# Side-chain substitutions in a minibinder against ribosomal RNA small subunit methyltransferase E

The surface covered by this binder is a group of loops and an adjoining helix on ribosomal RNA small subunit methyltransferase E from Micrococcales. The binder is a helical miniprotein of 70 residues. All structures here are generated by modelling, and the effects on binding are predicted from those interfaces rather than measured.

Target sequence: MSAPLFLVGPGTLADGTTTVHLDGPEGRHAADVQRLNPGEQVLLADGTGRVAVCTVTAVGRGVLDLAVEQLRDEPEPARRLVLVQALAKGDRDLMAVEAATELDVDEVVPWQADRSIVRWKGERGDKARRKWEQTAVAATKQSRRARVPVVGQLAGRAALLERVRAADLAVVLHEEATEPLTALPLPEQGEVLLVVGPEGGITPEELDALAAAGARPVRLGRTVLRTSTAGAAALAALHTLGGWR

Starting binder sequence: MSEVEKYKDSDEDDVYHYYVQYKYYKENGGTKESFEKLFDYSWEDPDDTEEEYEEYKKYFDLAMEIYDNE

Backbone model:
Amino acid sequence: MSAPLFLVGPGTLADGTTTVHLDGPEGRHAADVQRLNPGEQVLLADGTGRVAVCTVTAVGRGVLDLAVEQLRDEPEPARRLVLVQALAKGDRDLMAVEAATELDVDEVVPWQADRSIVRWKGERGDKARRKWEQTAVAATKQSRRARVPVVGQLAGRAALLERVRAADLAVVLHEEATEPLTALPLPEQGEVLLVVGPEGGITPEELDALAAAGARPVRLGRTVLRTSTAGAAALAALHTLGGWR
Amino acid sequence: MSEVEKYKDSDEDDVYHYYVQYKYYKENGGTKESFEKLFDYSWEDPDDTEEEYEEYKKYFDLAMEIYDNE
């Protein structure tokens, strides 16, 4: 089994660090919930690509002492995968964030689509965005990733179109599209933007605007994919095209 | 020009956005009832407050009223 991963704050894994005292919520999770014992291996990540491979040296109530065996930096990927996920009711957009994180997405961007009945404004919006961040953090630990994906700012149409124009490849998953995602030439480096609409779909006006900005409407498979599933499936397809073994 | 246009670039722009959605639903065979159900489903999060719901419900209802009276 892979060693469990816990997140630590900025500066905790500075060069030359040989020990770490893990406390607070992470310490409680490691000591009280996972019940780790001296001699067991754990990973610490600061969320930016730096990882410490550690051995537990002591366990207390809600705390662990760890010996750092190795510090390493995971390189930034050549292709940066960005999922633009339309807001969805219930936990469906959170499911999309969780699955995308497990599939090594680099950024998720909440999108206020015309047919997203959910709206993020004021305190409600702030709470919702924090839930996306918390979901990404939890999924990062579960998947043992060294980097926490960025949760972007809520995008309206103008902001989304700017991202599309800037991307090295931008695609819109659309059930009526004729071009398969798997037929596209994947760039070797740069930003790949995946746009996933709400359950009610992307409006013709939105699709026209996205296409005019350079996004390519694509199909993935023959069936209709739910908004919570589509991003993860597309990420898996893109990784496969990029040499994912 | 529809009355809804005055909301488009205002602090109450939710009225405009709900109007655009409602118009689409009605033009594609949807019903007021089905649109109301969709709105209520978007408020199933336990962290949502009654005050937030009532504020957005006000905009939602106004949007439908504007469309239905055109």

The target loops present Lys89 and a stretch that includes Arg115, Ile117, Arg119 and Lys121, while the helix contributes Arg124, Lys127 and Lys131. The binder's second helix follows that stretch, its third helix reaches Lys89, Ile117 and Arg124, and the next loop and fourth helix meet the target helix. Each mutant is built on the running best, initially the starting design, and compared with it.

## E52Q

Glu52, in the binder's fourth helix, forms a salt bridge with target Lys127, lies against Arg124 and hydrogen-bonds to that arginine's backbone. Its mutation to glutamine is likely a setback for predicted binding. The mutant cannot be placed reliably on the target, but since glutamine keeps the shape of glutamate without its charge, loss of the salt bridge is a plausible cause.

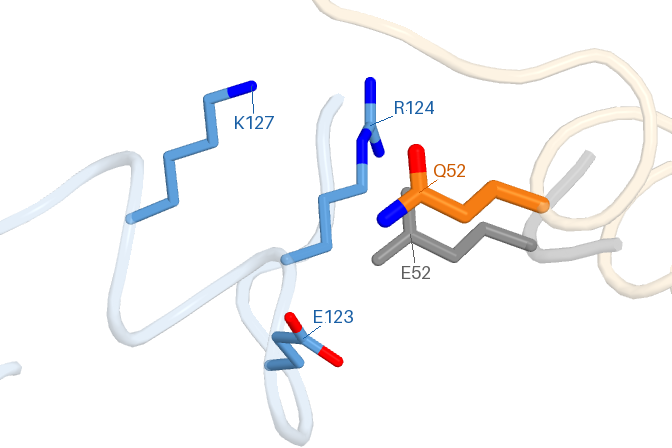
E52Q with target Glu123, Arg124 and Lys127, showing the old side chain in gray, the new one in orange and target residues in blue. These views use one predicted model apiece and draw its polar contacts as dashes; the description keeps to bonds found in a majority of the models.

## F39Y

Phe39, in the binder's third helix, only grazes target Ile117. With tyrosine here, predicted affinity declines from the running best. No dependable model of the complex emerges, and the marginal original contact does not explain why an added hydroxyl matters.

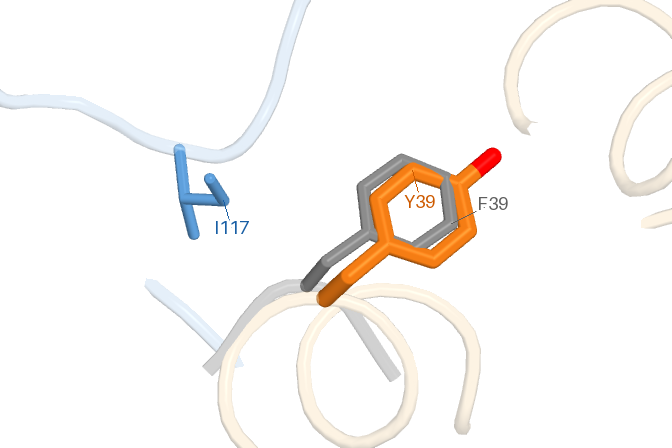
F39Y beside target Ile117.

## Y41R

Tyr41, also in the third helix, rests against target Lys89. Y41R renders the binder neither more nor less potent in predicted binding, and is not kept. Arginine finds no stable partner on the target, as might be expected beside a lysine, which suggests that the tyrosine contact contributes little.

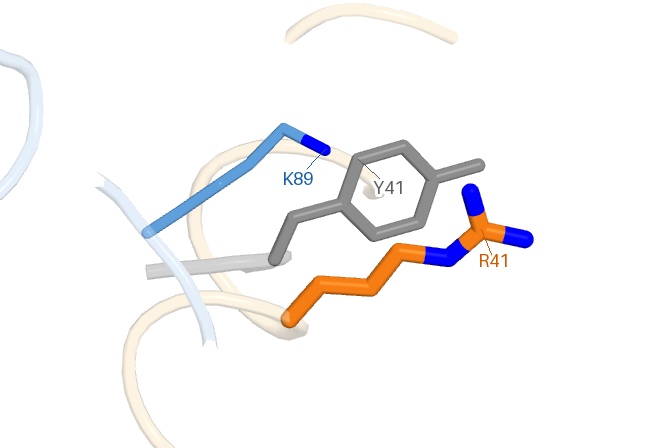
Y41R beside target Lys89.

## W43Y

Binder Trp43 lies against target Arg124 from the third helix. Changing it to tyrosine is predicted to be a setback. The resulting geometry is uncertain, although the smaller ring may offer the arginine less surface than the indole does.

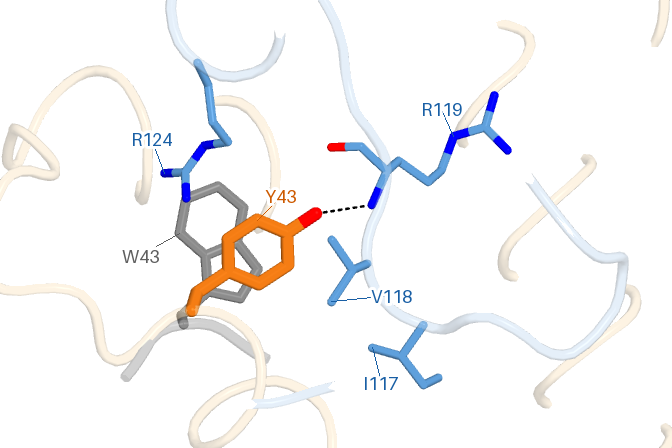
W43Y with target Ile117, Val118, Arg119 and Arg124.

## E52K

This mutation reverses the charge of binder Glu52, the partner of target Arg124 and Lys127. Computed affinity falls below that of the running best, still the starting design. The new contacts are unresolved, but a lysine would forfeit the salt bridge and probably repel both basic neighbours.

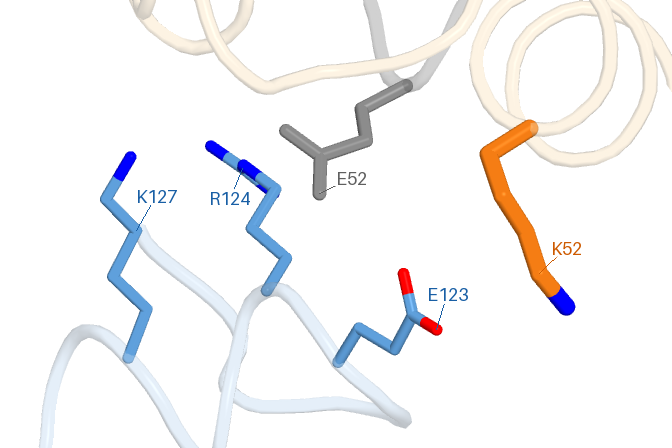
E52K with target Glu123, Arg124 and Lys127.

## Y41E

Glutamate replaces binder Tyr41, whose ring touches target Lys89. Y41E makes the design a stronger predicted binder and is carried forward. Glu41 forms a salt bridge with Lys89, and elsewhere binder Tyr56 gains contact with target Arg124. Since arginine at position 41 makes no difference, the benefit probably comes from the complementary charge rather than from removal of the ring.

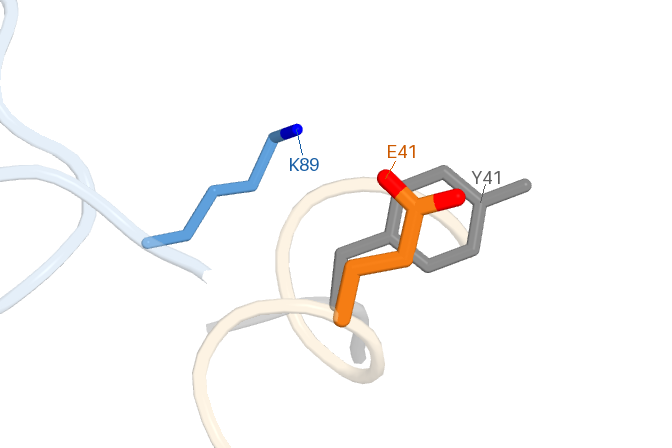
Y41E beside target Lys89.

## D13H

Asp13, in the binder's second helix, makes a salt bridge with target Lys121. Mutation to histidine is likely a major setback for modelled binding. The complex is too uncertain to inspect, but a bulkier and largely neutral ring would presumably be a poor substitute in that ion pair.

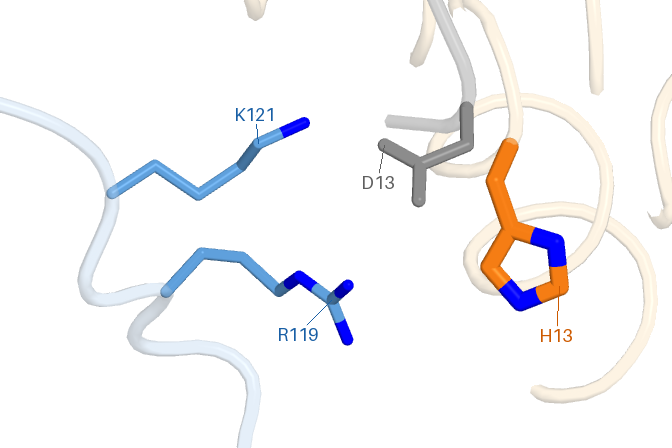
D13H with target Arg119 and Lys121.

## Y24L and W43E

Two aromatic binder residues change together. Tyr24, in the second helix, touches and hydrogen-bonds to target Arg115 and becomes leucine, while Trp43, which lies against Arg124, becomes glutamate. Predicted affinity drops far below the running best, and no trustworthy binding arrangement is found. Both mutations remove a ring from beside an arginine, a possible cause of the loss, but their shares cannot be separated.

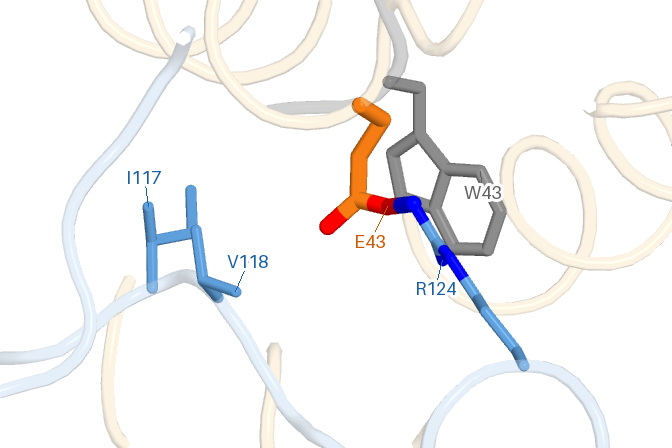
W43E with target Ile117, Val118 and Arg124.

## H17D

In the running best, His17 of the binder's second helix leans on target Arg119 and hydrogen-bonds to it and to the backbone of Ser116. H17D is expected to weaken binding. The mutant's placement is unclear, but the short aspartate may be unable to reproduce the ring's bridging contacts, despite a charge that suits arginine.

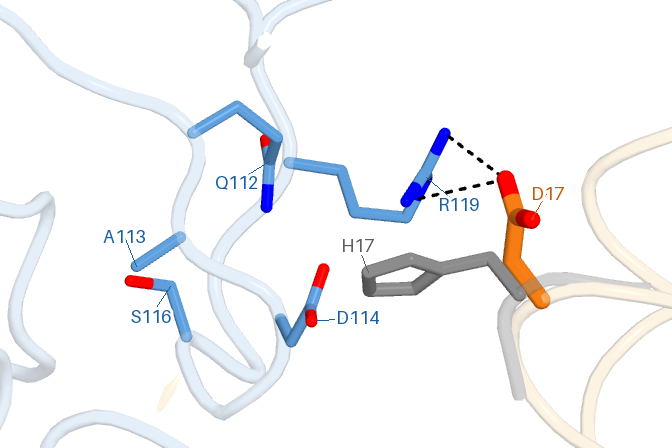
H17D with target Asp114, Ser116, Arg119 and neighbouring residues.

## E41D and D45R

Binder Glu41, paired with target Lys89, is shortened to aspartate, and loop residue Asp45, paired with target Lys131, becomes arginine. Together they are a predicted setback. Asp41 scarcely reaches Lys89 and Arg45 holds no steady contact, although binder Glu44 takes up a salt bridge with Lys131. The shorter reach, the reversed charge or both could be responsible.

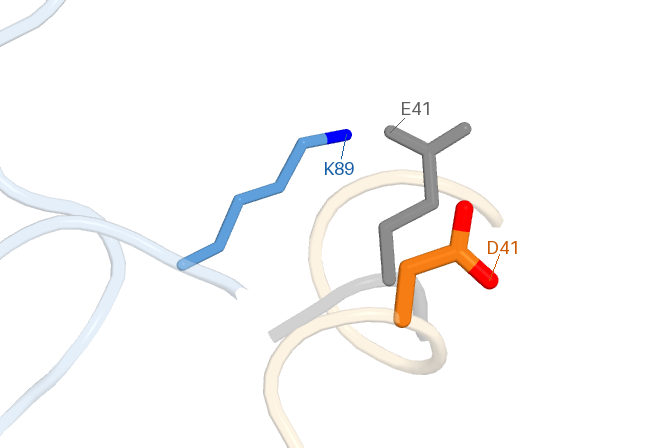
E41D beside target Lys89.

## E52L

Leucine takes the place of binder Glu52 beside target Arg124 and Lys127. Modelled affinity declines from the running best. Leu52 still touches Arg124 but makes neither the backbone hydrogen bond nor the salt bridge. Binder Asp47 also loses its hydrogen bond to Lys127 and its hold on Lys131, although some packing contacts appear elsewhere. Together with the glutamine and lysine mutants, this points to a need for negative charge at position 52.

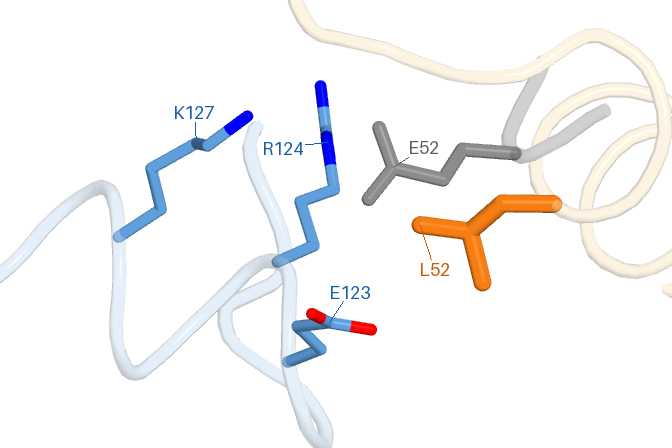
E52L with target Glu123, Arg124 and Lys127.

## L38D

Leu38, in the binder's third helix, sits against target Lys89 and Ile117. L38D renders the binder more potent in the prediction and joins Y41E in the running best. Asp38 gives up the Ile117 contact and forms a salt bridge with Lys89, which binder Ser42 now also touches. A second carboxylate near this lysine appears to be worth more than the hydrophobic contact it replaces.

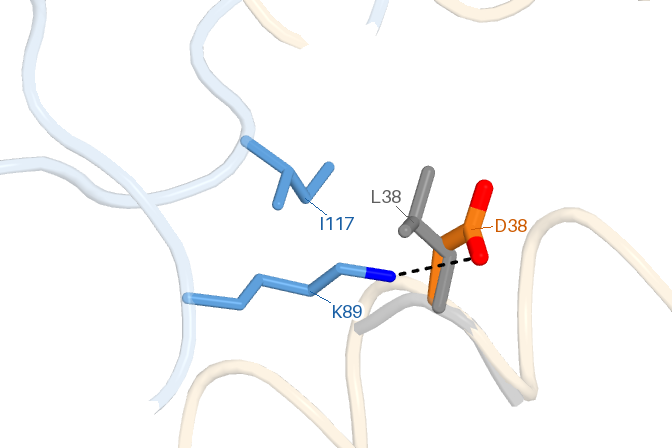
L38D with target Lys89 and Ile117.

## Q21L and Y24W

In the binder's second helix, Gln21 hydrogen-bonds to the backbone of target Asp114 and Ser116, while Tyr24 touches and hydrogen-bonds to Arg115. Their mutation to leucine and tryptophan, respectively, is likely an improvement in computed binding, and both are carried forward.

Leu21 fits against Arg115 and Ile117, and Trp24 lies along Arg115. Binder Asp13 gains a salt bridge with Arg119 and His17 gains contacts with Asp114 and Ser116, whereas binder Asp14, Tyr18 and Ser42 lose some packing. Nonpolar coverage of the loop may outweigh the lost hydrogen bonds, though neither mutation can be credited alone.

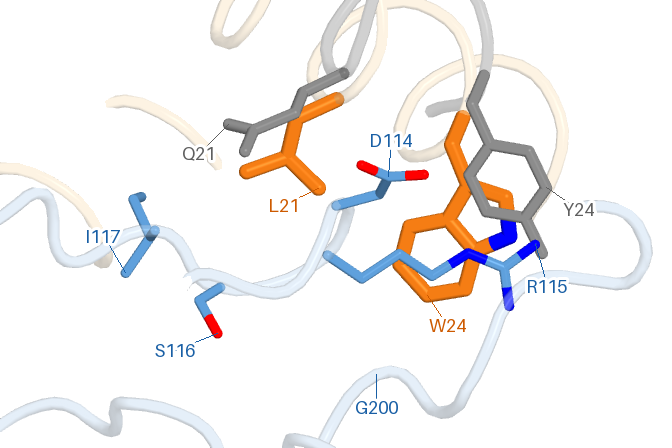
Q21L and Y24W with target Asp114, Arg115, Ser116, Ile117 and Gly200.

## L21A

Binder Leu21, in contact with target Arg115 and Ile117, is trimmed to alanine. Predicted affinity falls steeply from the running best. Ala21 reaches neither residue and merely brushes Asp114. The leucine's bulk therefore seems important in this background, although that does not establish how much Trp24 contributes.

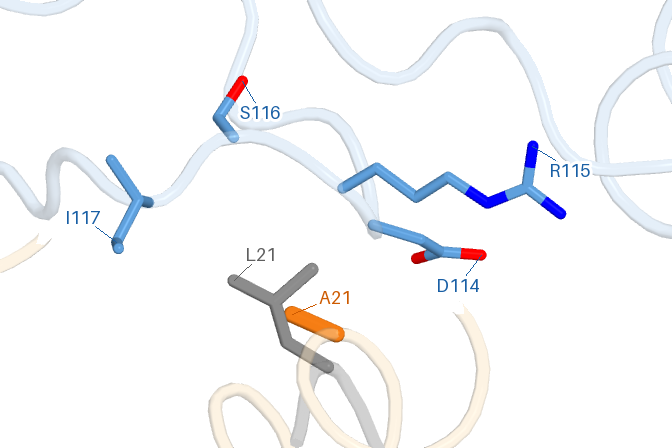
L21A with target Asp114, Arg115, Ser116 and Ile117.

## H17D and D47E

Binder His17, now touching target Asp114, Ser116 and Arg119, becomes aspartate. Loop residue Asp47, which has a backbone hydrogen bond to target Lys127 and a salt bridge with Lys131, becomes glutamate. The pair leaves the binder less potent in modelled binding.

Asp17 forms a salt bridge with Arg119 but loses Asp114 and Ser116, and binder Asp13 no longer pairs with that arginine. Glu47 keeps the hydrogen bond and loses Lys131. The new ion pair may simply displace an existing one, and losses at either position could explain the decline.

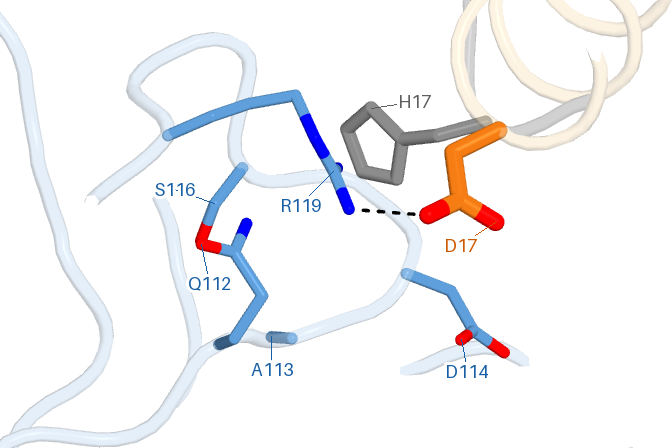
H17D with target Gln112, Ala113, Asp114, Ser116 and Arg119.

## S42D and W43D

Binder Ser42 makes a backbone hydrogen bond to target Arg124, and adjacent Trp43 lies against the same residue. Mutating both to aspartate is predicted to be a severe setback. Asp42 retains the hydrogen bond, adds a salt bridge with Arg124 and touches Val118, but Asp43 hardly meets the arginine. Loss of the indole is a plausible cause, consistent with W43Y, although a cost from Asp42 cannot be excluded.

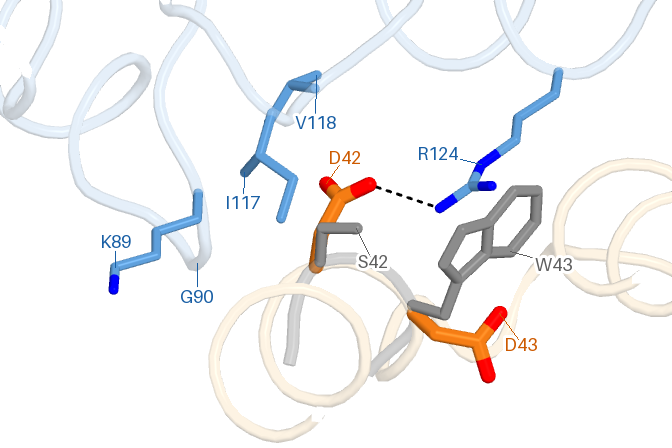
S42D and W43D with target Lys89, Gly90, Ile117, Val118 and Arg124.

## F39I

Isoleucine replaces binder Phe39, which makes only glancing contact with target Ile117. Computed affinity declines sharply from the running best. Ile39 itself settles against Ile117, and binder Tyr18 gains a hydrogen bond to that residue's backbone. However, binder Phe35 loses Ile117 and Glu52 loses its contacts with Arg124. Since tyrosine also fares poorly here, Phe39 may serve to position the surrounding interface residues.

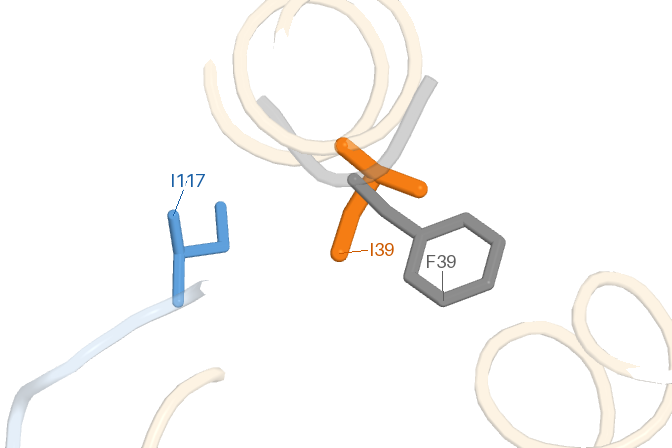
F39I beside target Ile117.

## The final design and the preferences of the target

The best design carries Q21L, Y24W, L38D and Y41E. It is predicted to bind far better than the starting design, and its interface is modelled with confidence.

Final binder sequence: MSEVEKYKDSDEDDVYHYYVLYKWYKENGGTKESFEKDFDESWEDPDDTEEEYEEYKKYFDLAMEIYDNE

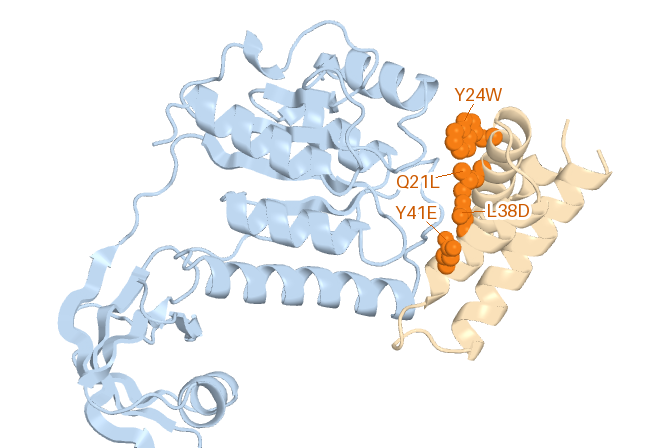
The final complex, with the target in pale blue, the binder in pale orange and the side chains that differ from the start as orange spheres.

The predictions favor acidic binder residues placed within reach of the target's basic side chains. Asp13 and Asp14 meet Arg119 and Lys121, Asp38 and Glu41 share Lys89, Asp45 and Asp47 share Lys131, Asp48 pairs with Arg124, and Glu52 pairs with Lys127. Single mutations support this preference at positions 13, 38, 41 and 52, whereas the others rest mainly on modelled contacts.

They also favor substantial side chains against the target's arginines and Ile117. Binder Leu21 and Trp24 cover Arg115, Leu21 and Phe35 meet Ile117, His17 and Tyr18 lie against Arg119, and Trp43 and Tyr56 against Arg124. Phenylalanine is preferred at position 39 despite its minimal direct contact.

The changes to avoid, on these predictions, are removing the charge at binder positions 13 or 52, shrinking Leu21 or Trp43, and replacing Phe39 with tyrosine or isoleucine. Added negative charge is not favored everywhere on this basic surface: every mutant with an acid in place of His17 or Trp43 is predicted to bind less well, even when a new salt bridge forms.